Engineer: The target is protein N-terminal glutamine amidohydrolase from Caenorhabditis briggsae.

Target sequence: MLSAEEAPYQSCYCEENVYKLLEKLKPNLDDFFAVLISNDIKMIPLWKQKAERDPDVLWDYHVITISKNSDGSAKVYDFDSWIDWGVDFQTYWNQTMNEDEMKQFREKYRRKFRIIPARIYLSLLSSDRSHMLNPDGTYMKPPPEWPLIQNSTNSNLMNLIDMKLEFPETMVMDETEIRRFFSDA

Starting binder: LTKKQKIFARRLAVLLRRLKRKNGLLQSGNTDGFSPNQDIPVTNSSEDEDDESKIELTLDEIAIGRKIVENYKKTGSSLELFQQADKAVEKVQ

Modelled complex:
């Protein structure tokens, strides 16, 4: 795995940061997943975030990398969290996902996850960055210097964060399912 | 929930995202077609539209959402934000 400092990064473009990270890990992708996080109302709380507001930060969606290693360990790589790069899954889950606080939330606010094998993510993601445009055609946040990620004719990022839609070779999981998936060897 | 409560809950969720984005309180992009530089659309009536980018809000609805977001600015608590949203929905006749 690259260090966070070596990996390509552009603030606010989490799906592309993950894409560029995984692209640099080729051909050794078997253990890695892109994980898209959202909910039906596009307001997901995350804790221990660099854009810190105490106690939590709300995202409309977020994208991270998780490795599921052959020894049964799982490591998390989140550019936007204070939690260490490559932290074990259980520590990340308890602190950034904050399972204890989420017990107080009604089910409709709970997060859902699209789990995408890294090899699939690199062949699937297509984003024209239109979700980052102001009405006058300028960007709300400076875009990455790398070219558009276009694996298909049409942009599909907004569909990938819609957890009601199905995509081949991807899995949509709730909080219980994803915890089980990355906790088991 | 009644039909009217479900409609208001959806409109309130859209409003809260727009207000939080406008105040720099929501991380990420324009997933509902509403940019932080835009004014919040206003109407005299509640219209039920599926396109979140076209949802227009009454002045009363905007006032409710602003109060919820102002409290969120003070507390930083998403739990309290969602609890206040739920209470506002429960008051709809």
């Amino acid at each position: 795995m690259l260090s966070a400092e070596e990996a390509p990064y552009q603030s606010c473009y989490c799906e592309e940061n993950v894409y560029k990270l995984l692209e640099k890990l080729k051909p050794n992708l078997d253990d890695f997943f892109a994980v898209l996080i959202s909910n039906d109302i596009k307001m997901i709380p995350l804790w221990k975030q660099k854009a810190e507001r105490d106690p939590d930060v709300l995202w409309d969606y977020h994208v991270i990398t998780i490795s599921k290693n052959s020894d049964g360990s799982a490591k998390v790589y989140d550019f936007d969290s204070w939690i260490d790069w490559g932290v074990d899954f259980q520590t990340y889950w308890n602190q950034t996902m904050n399972e204890d606080e989420m017990k107080q939330f009604r089910e409709k606010y709970r997060r859902k996850f699209r789990i995408i094998p890294a090899r699939i993510y690199l062949s699937l993601l297509s984003s024209d960055r239109s979700h980052m445009l102001n009405p006058d055609g300028t960007y709300m946040k400076p875009p990455p210097e790398w070219p558009l990620i276009q694996n298909s004719t049409n942009s599909n990022l907004m569909n990938l964060i819609d957890m009601k839609l199905e995509f081949p070779e991807t899995m949509v999981m709730d909080e219980t399912e994803i915890r089980r998936f990355f906790s088991d060897a | 929930l009644t039909k009217k409560q479900k409609i208001f809950a959806r409109r309130l969720a859209v409003l809260l995202r727009r207000l939080k984005r406008k105040n720099g309180l929501l991380q990420s992009g324009n997933t509902d077609g509403f940019s932080p530089n835009q004014d919040i659309p206003v109407t005299n009536s509640s219209e039920d539209e599926d396109d979140e980018s076209k949802i227009e809000l009454t002045l009363d609805e905007i006032a409710i959402g602003r109060k919820i977001v102002e409290n969120y600015k003070k507390t930083g608590s998403s739990l309290e934000l969602f609890q206040q949203a739920d209470k506002a929905v429960e008051k709809v006749q």

Analyst: All structures and outcomes here are predictions, untested by experiment.

Engineer: What does Q27E+T31Y+Q38E+T75S do to the binder?

Analyst: Computed binding holds level, so the start remains the running best. In the binder's loop, E27 keeps the backbone hydrogen bonds to target L58 and D60 and adds contact with A51. Binder Y31 leaves threonine's site at target D60, Y61 and M158 for H131, P135 and M140, while binder E38 loses target P135.

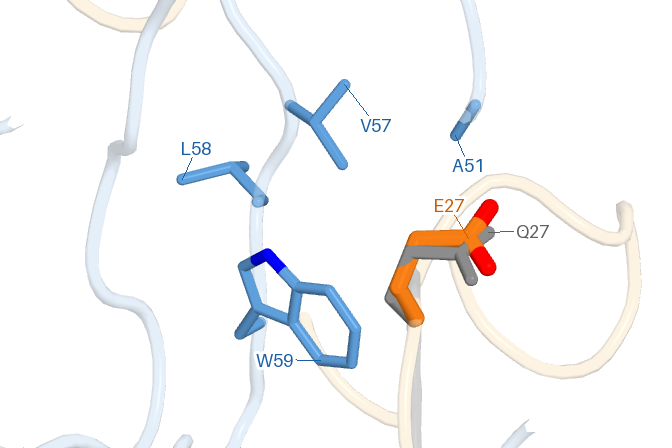
Q27E beside target A51, V57, L58 and W59, with the old side chain gray, the new orange and target residues blue. Dashes in these pictures mark polar contacts in a single prediction; the description keeps to bonds found in a majority of the models.

Engineer: And N30Q+L79N+F82I?

Analyst: It is far less likely to bind, by the model, and cannot be placed reliably. In binder helix 3, L79 and F82 normally cover a largely hydrophobic target patch including I41, M43, F105 and Y109. Polar asparagine and smaller isoleucine may cover it poorly, though the loop replacement could also contribute.

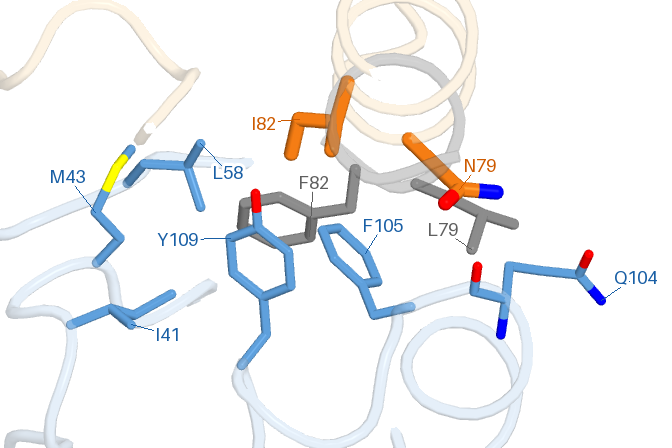
F82I and L79N with target I41, M43, Q104, F105 and Y109.

Engineer: How about Q27E+T31Y+D60E?

Analyst: The calculation sees little difference, so it isn't kept. The pose shifts: binder E27 loses its backbone pairing, and Y31 takes over the target surface at V57 and W59. The binder's own residue 60, in helix 2, has no lasting contact either way.

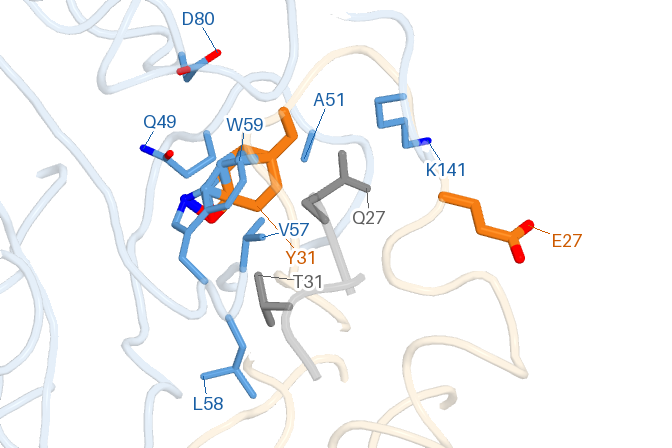
T31Y and Q27E near target Q49, V57, W59 and K141, with the old binder overlaid on the new pose.

Engineer: What happens with Q27Y+G29L+K87S?

Analyst: Computed binding is about unchanged, and the running best stays. The binder shifts, none of the new residues holds onto the target, and binder L26 loses target L58 and W59. New contacts from binder K20 to target M43, L58 and W59 may compensate.

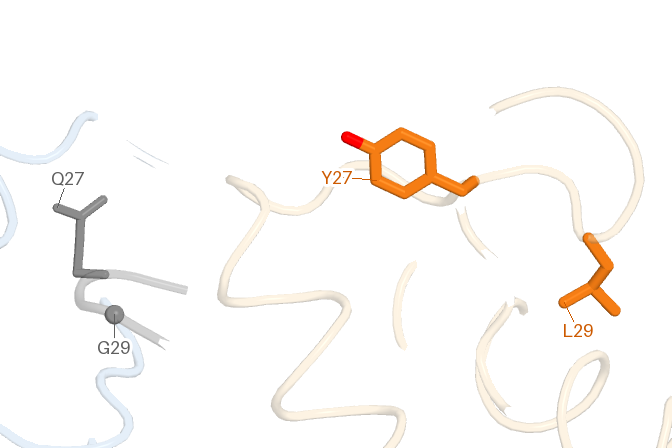
Q27Y and G29L, with the old binder overlaid on the new pose.

Engineer: And L25I+G29S+T75W+G76I?

Analyst: This candidate is strongly disfavored by the calculation, with no trustworthy placement. Beforehand, binder L25 rests against target R53, and the other three only graze the target. Replacing two loop glycines may restrict useful backbone shapes, but no single cause is isolated.

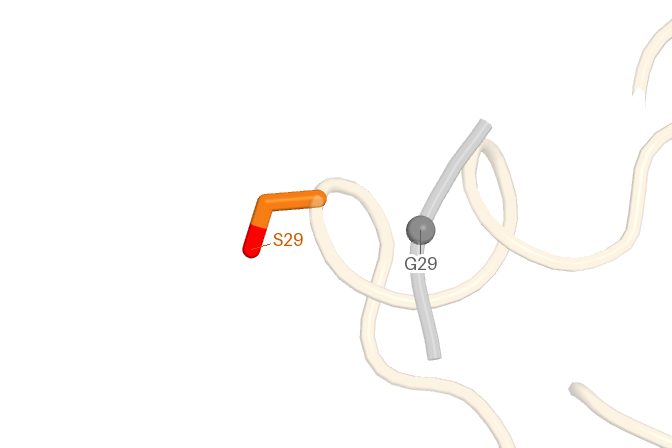
G29S, with the old binder superimposed on the new pose.

Engineer: What about A9S+A13P+Q27E?

Analyst: Computed binding goes up, making this the running best. In binder helix 1, S9 stays out of contact and P13 meets target I41 as alanine did. Binder E27 gains target A51 but loses its backbone bond to target D60. These contacts don't explain the gain, and Q27E also appears in two level candidates.

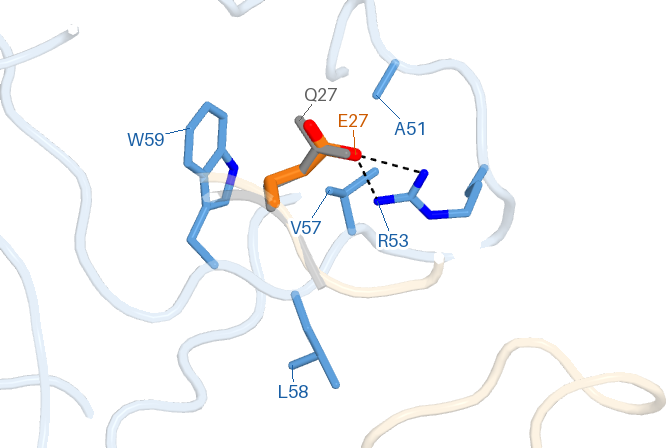
Q27E with target A51, R53, V57, L58 and W59.

Engineer: On that background, R17W+T31D+E52Q?

Analyst: The model makes it less likely to bind, so it is dropped. In binder helix 1, W17 loses arginine's hydrogen bond to the target I41 backbone and its contact with M43. In the loop, Q52 loses a salt bridge to target K42. Binder D31 leaves the site around target D60 and Y61 for H131, perhaps because the aspartates repel.

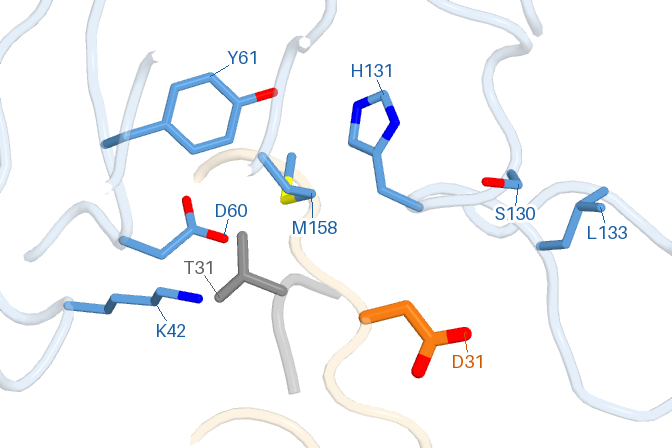
T31D with target K42, D60, Y61, H131 and M158.

Engineer: How does K20L+S28G+Q38E+R66K fare?

Analyst: It is favored by the calculation and becomes the running best. Binder L20 and G28 actually touch the target less, E38 still meets target P135, and K66 makes no steady contact. However, binder E27 regains its backbone bond to target D60, and binder L25 and N30 gain hydrogen bonds to target R53 and H131, respectively. Glycine may let the loop settle, though its effect isn't isolated.

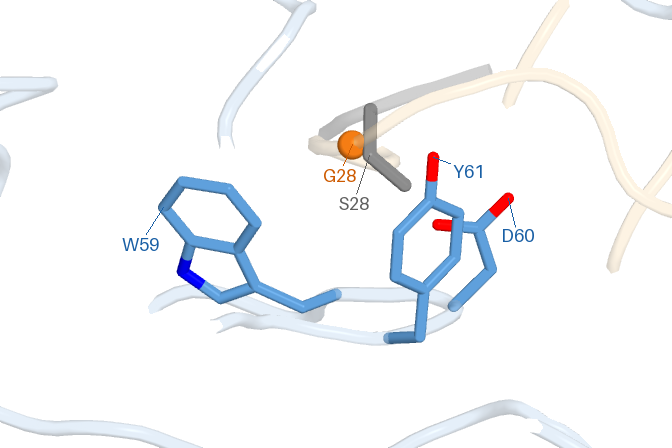
S28G with target W59, D60 and Y61.

Engineer: And N30Y+G76K+D86W?

Analyst: Computed binding goes down slightly, so nothing carries forward. In binder helix 3, W86 still touches target R106, K108 and Y109 but gives up aspartate's salt bridges and hydrogen bond. The binder loop's Y30 reaches target K42, D60 and M158, possibly offsetting some of that loss.

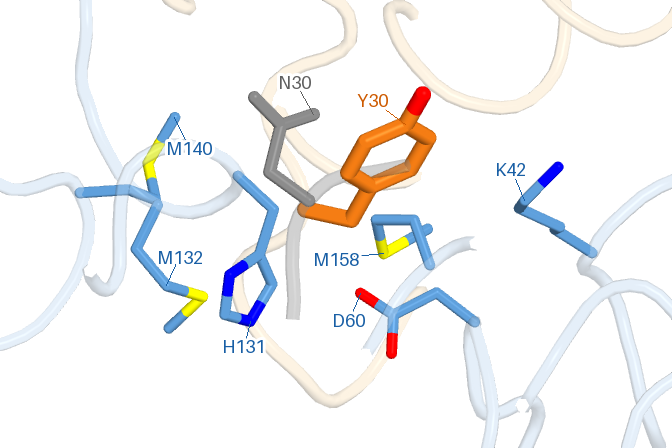
N30Y with target K42, D60, H131, M140 and M158.

Engineer: What does G28D+E38W+F82Y give?

Analyst: It is slightly disfavored by the calculation and set aside. Binder Y82 keeps phenylalanine's contacts and adds a hydrogen bond to the target M43 backbone, while binder W38 adds target N134. But binder D28 sits near target E15, and neighboring G29 and N30 in the binder lose hydrogen bonds. Charge repulsion or a stiffer loop may outweigh the additions.

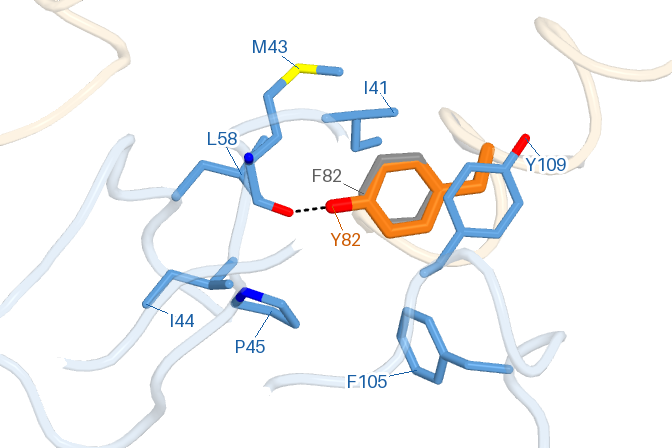
F82Y with target I41, M43, F105 and Y109.

Engineer: How about L26R+E27Y+S78L?

Analyst: Computed binding goes down sharply; the running best stands. Binder R26 brings a charge beside hydrophobic target L58 and loses W59. Binder Y27 keeps the backbone pairing but loses glutamate's salt bridge to target R53. In binder helix 3, L78 gains nonpolar contacts but forfeits serine's hydrogen bonds to target D56. Any of these could contribute.

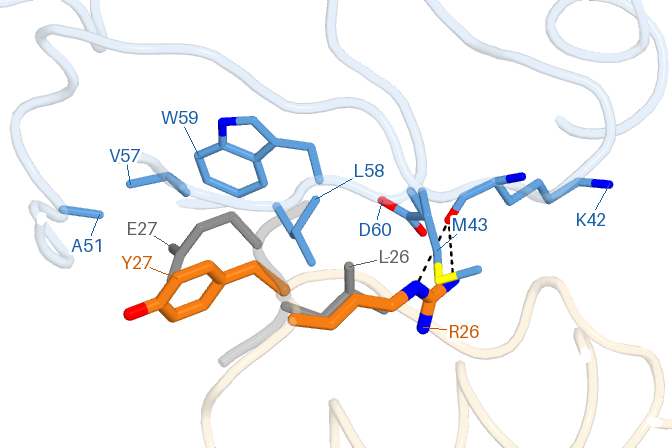
E27Y and L26R with target K42, V57, L58, W59 and D60.

Engineer: And P13F+E27Q+D60E?

Analyst: By the model, it is about as likely to bind, and it isn't adopted. Binder F13 extends to target M43 and Y109, while E60 stays out of contact. Binder Q27 keeps the backbone pairing without the salt bridge to target R53, which binder Y72 now contacts. That bridge may therefore be dispensable, or compensated here.

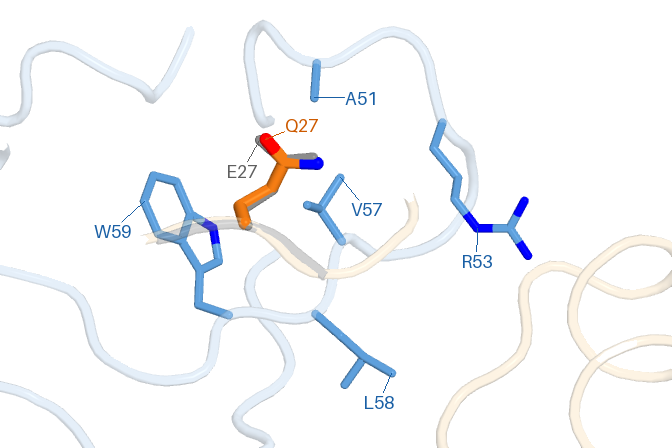
E27Q with target A51, R53, V57, L58 and W59.

Engineer: What happens with S35G+E52W+Y72W?

Analyst: Computed binding hardly moves, leaving the running best in place. In the binder's loop, G35 loses a hydrogen bond to target N134, and W52 loses the salt bridge to target K42. In helix 2, W72 lies against target L58 as tyrosine does. This suggests that the lost bridge alone doesn't explain the drop with R17W+T31D+E52Q.

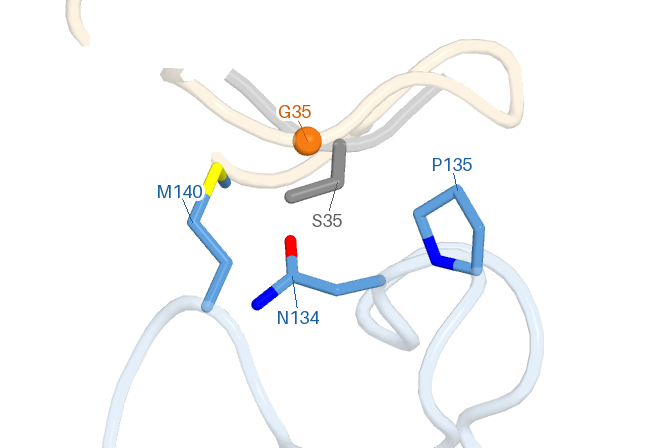
S35G with target N134, P135 and M140.

Engineer: And T31Y+I62L+T75S?

Analyst: This candidate is slightly more likely to bind, by the model, and becomes the running best. Binder Y31 keeps threonine's site at target K42, D60, Y61 and M158, and its larger ring also reaches I161. In binder helix 2, L62 makes no steady contact and S75 only brushes the target. Tyrosine plausibly helps when it occupies this site, since it lies elsewhere in the earlier, level candidates, but it never appears alone.

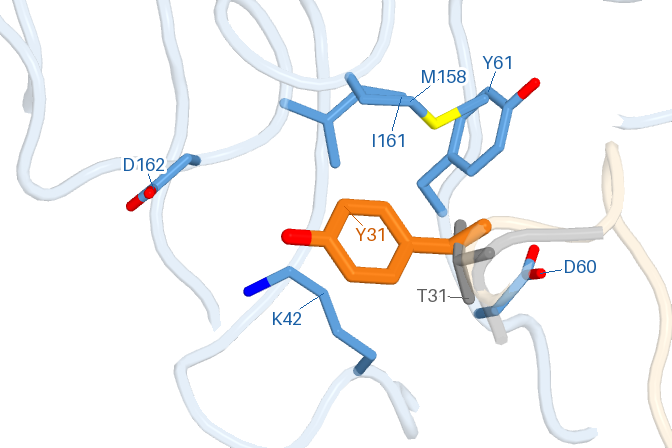
T31Y with target K42, D60, Y61, M158 and I161.

Engineer: Which design is best overall?

Analyst: That last candidate, with computed binding far above the start. It carries A9S+A13P+K20L+Q27E+S28G+T31Y+Q38E+I62L+R66K+T75S.

Final binder: LTKKQKIFSRRLPVLLRRLLRKNGLLEGGNYDGFSPNEDIPVTNSSEDEDDESKIELTLDELAIGKKIVENYKKSGSSLELFQQADKAVEKVQ

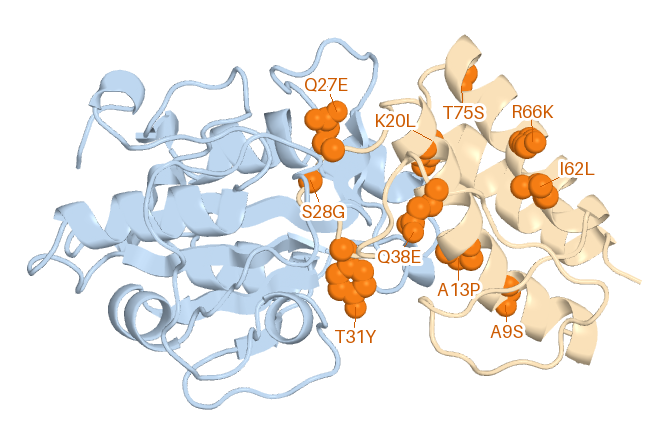
The final complex, with the target pale blue, the binder pale orange and side chains that differ from the start as orange spheres.

Engineer: What does this target want from a binder?

Analyst: The predictions favor a loop whose backbone pairs with target L58 and D60. That binder loop has hydrophobic L26, glutamate or glutamine at 27, flexible G28, and tyrosine or threonine at 31 against target Y61 and M158.

From helix 1, binder R17 bonds to the target I41 backbone and R21 pairs with target D60. In helix 3, the favored pattern is small, polar S78 at target D56, hydrophobic L79 and aromatic F82 around target F105, and acidic D86 facing target R106 and K108.

Since replacements come in groups, the cautions are inferences: avoid charge at binder position 26, aspartate at 28 or 31 near target acids, smaller or polar substitutes for the nonpolar bulk at 79 and 82, and trading away the hydrogen bonds at 17, 78 or 86 for hydrophobic contact.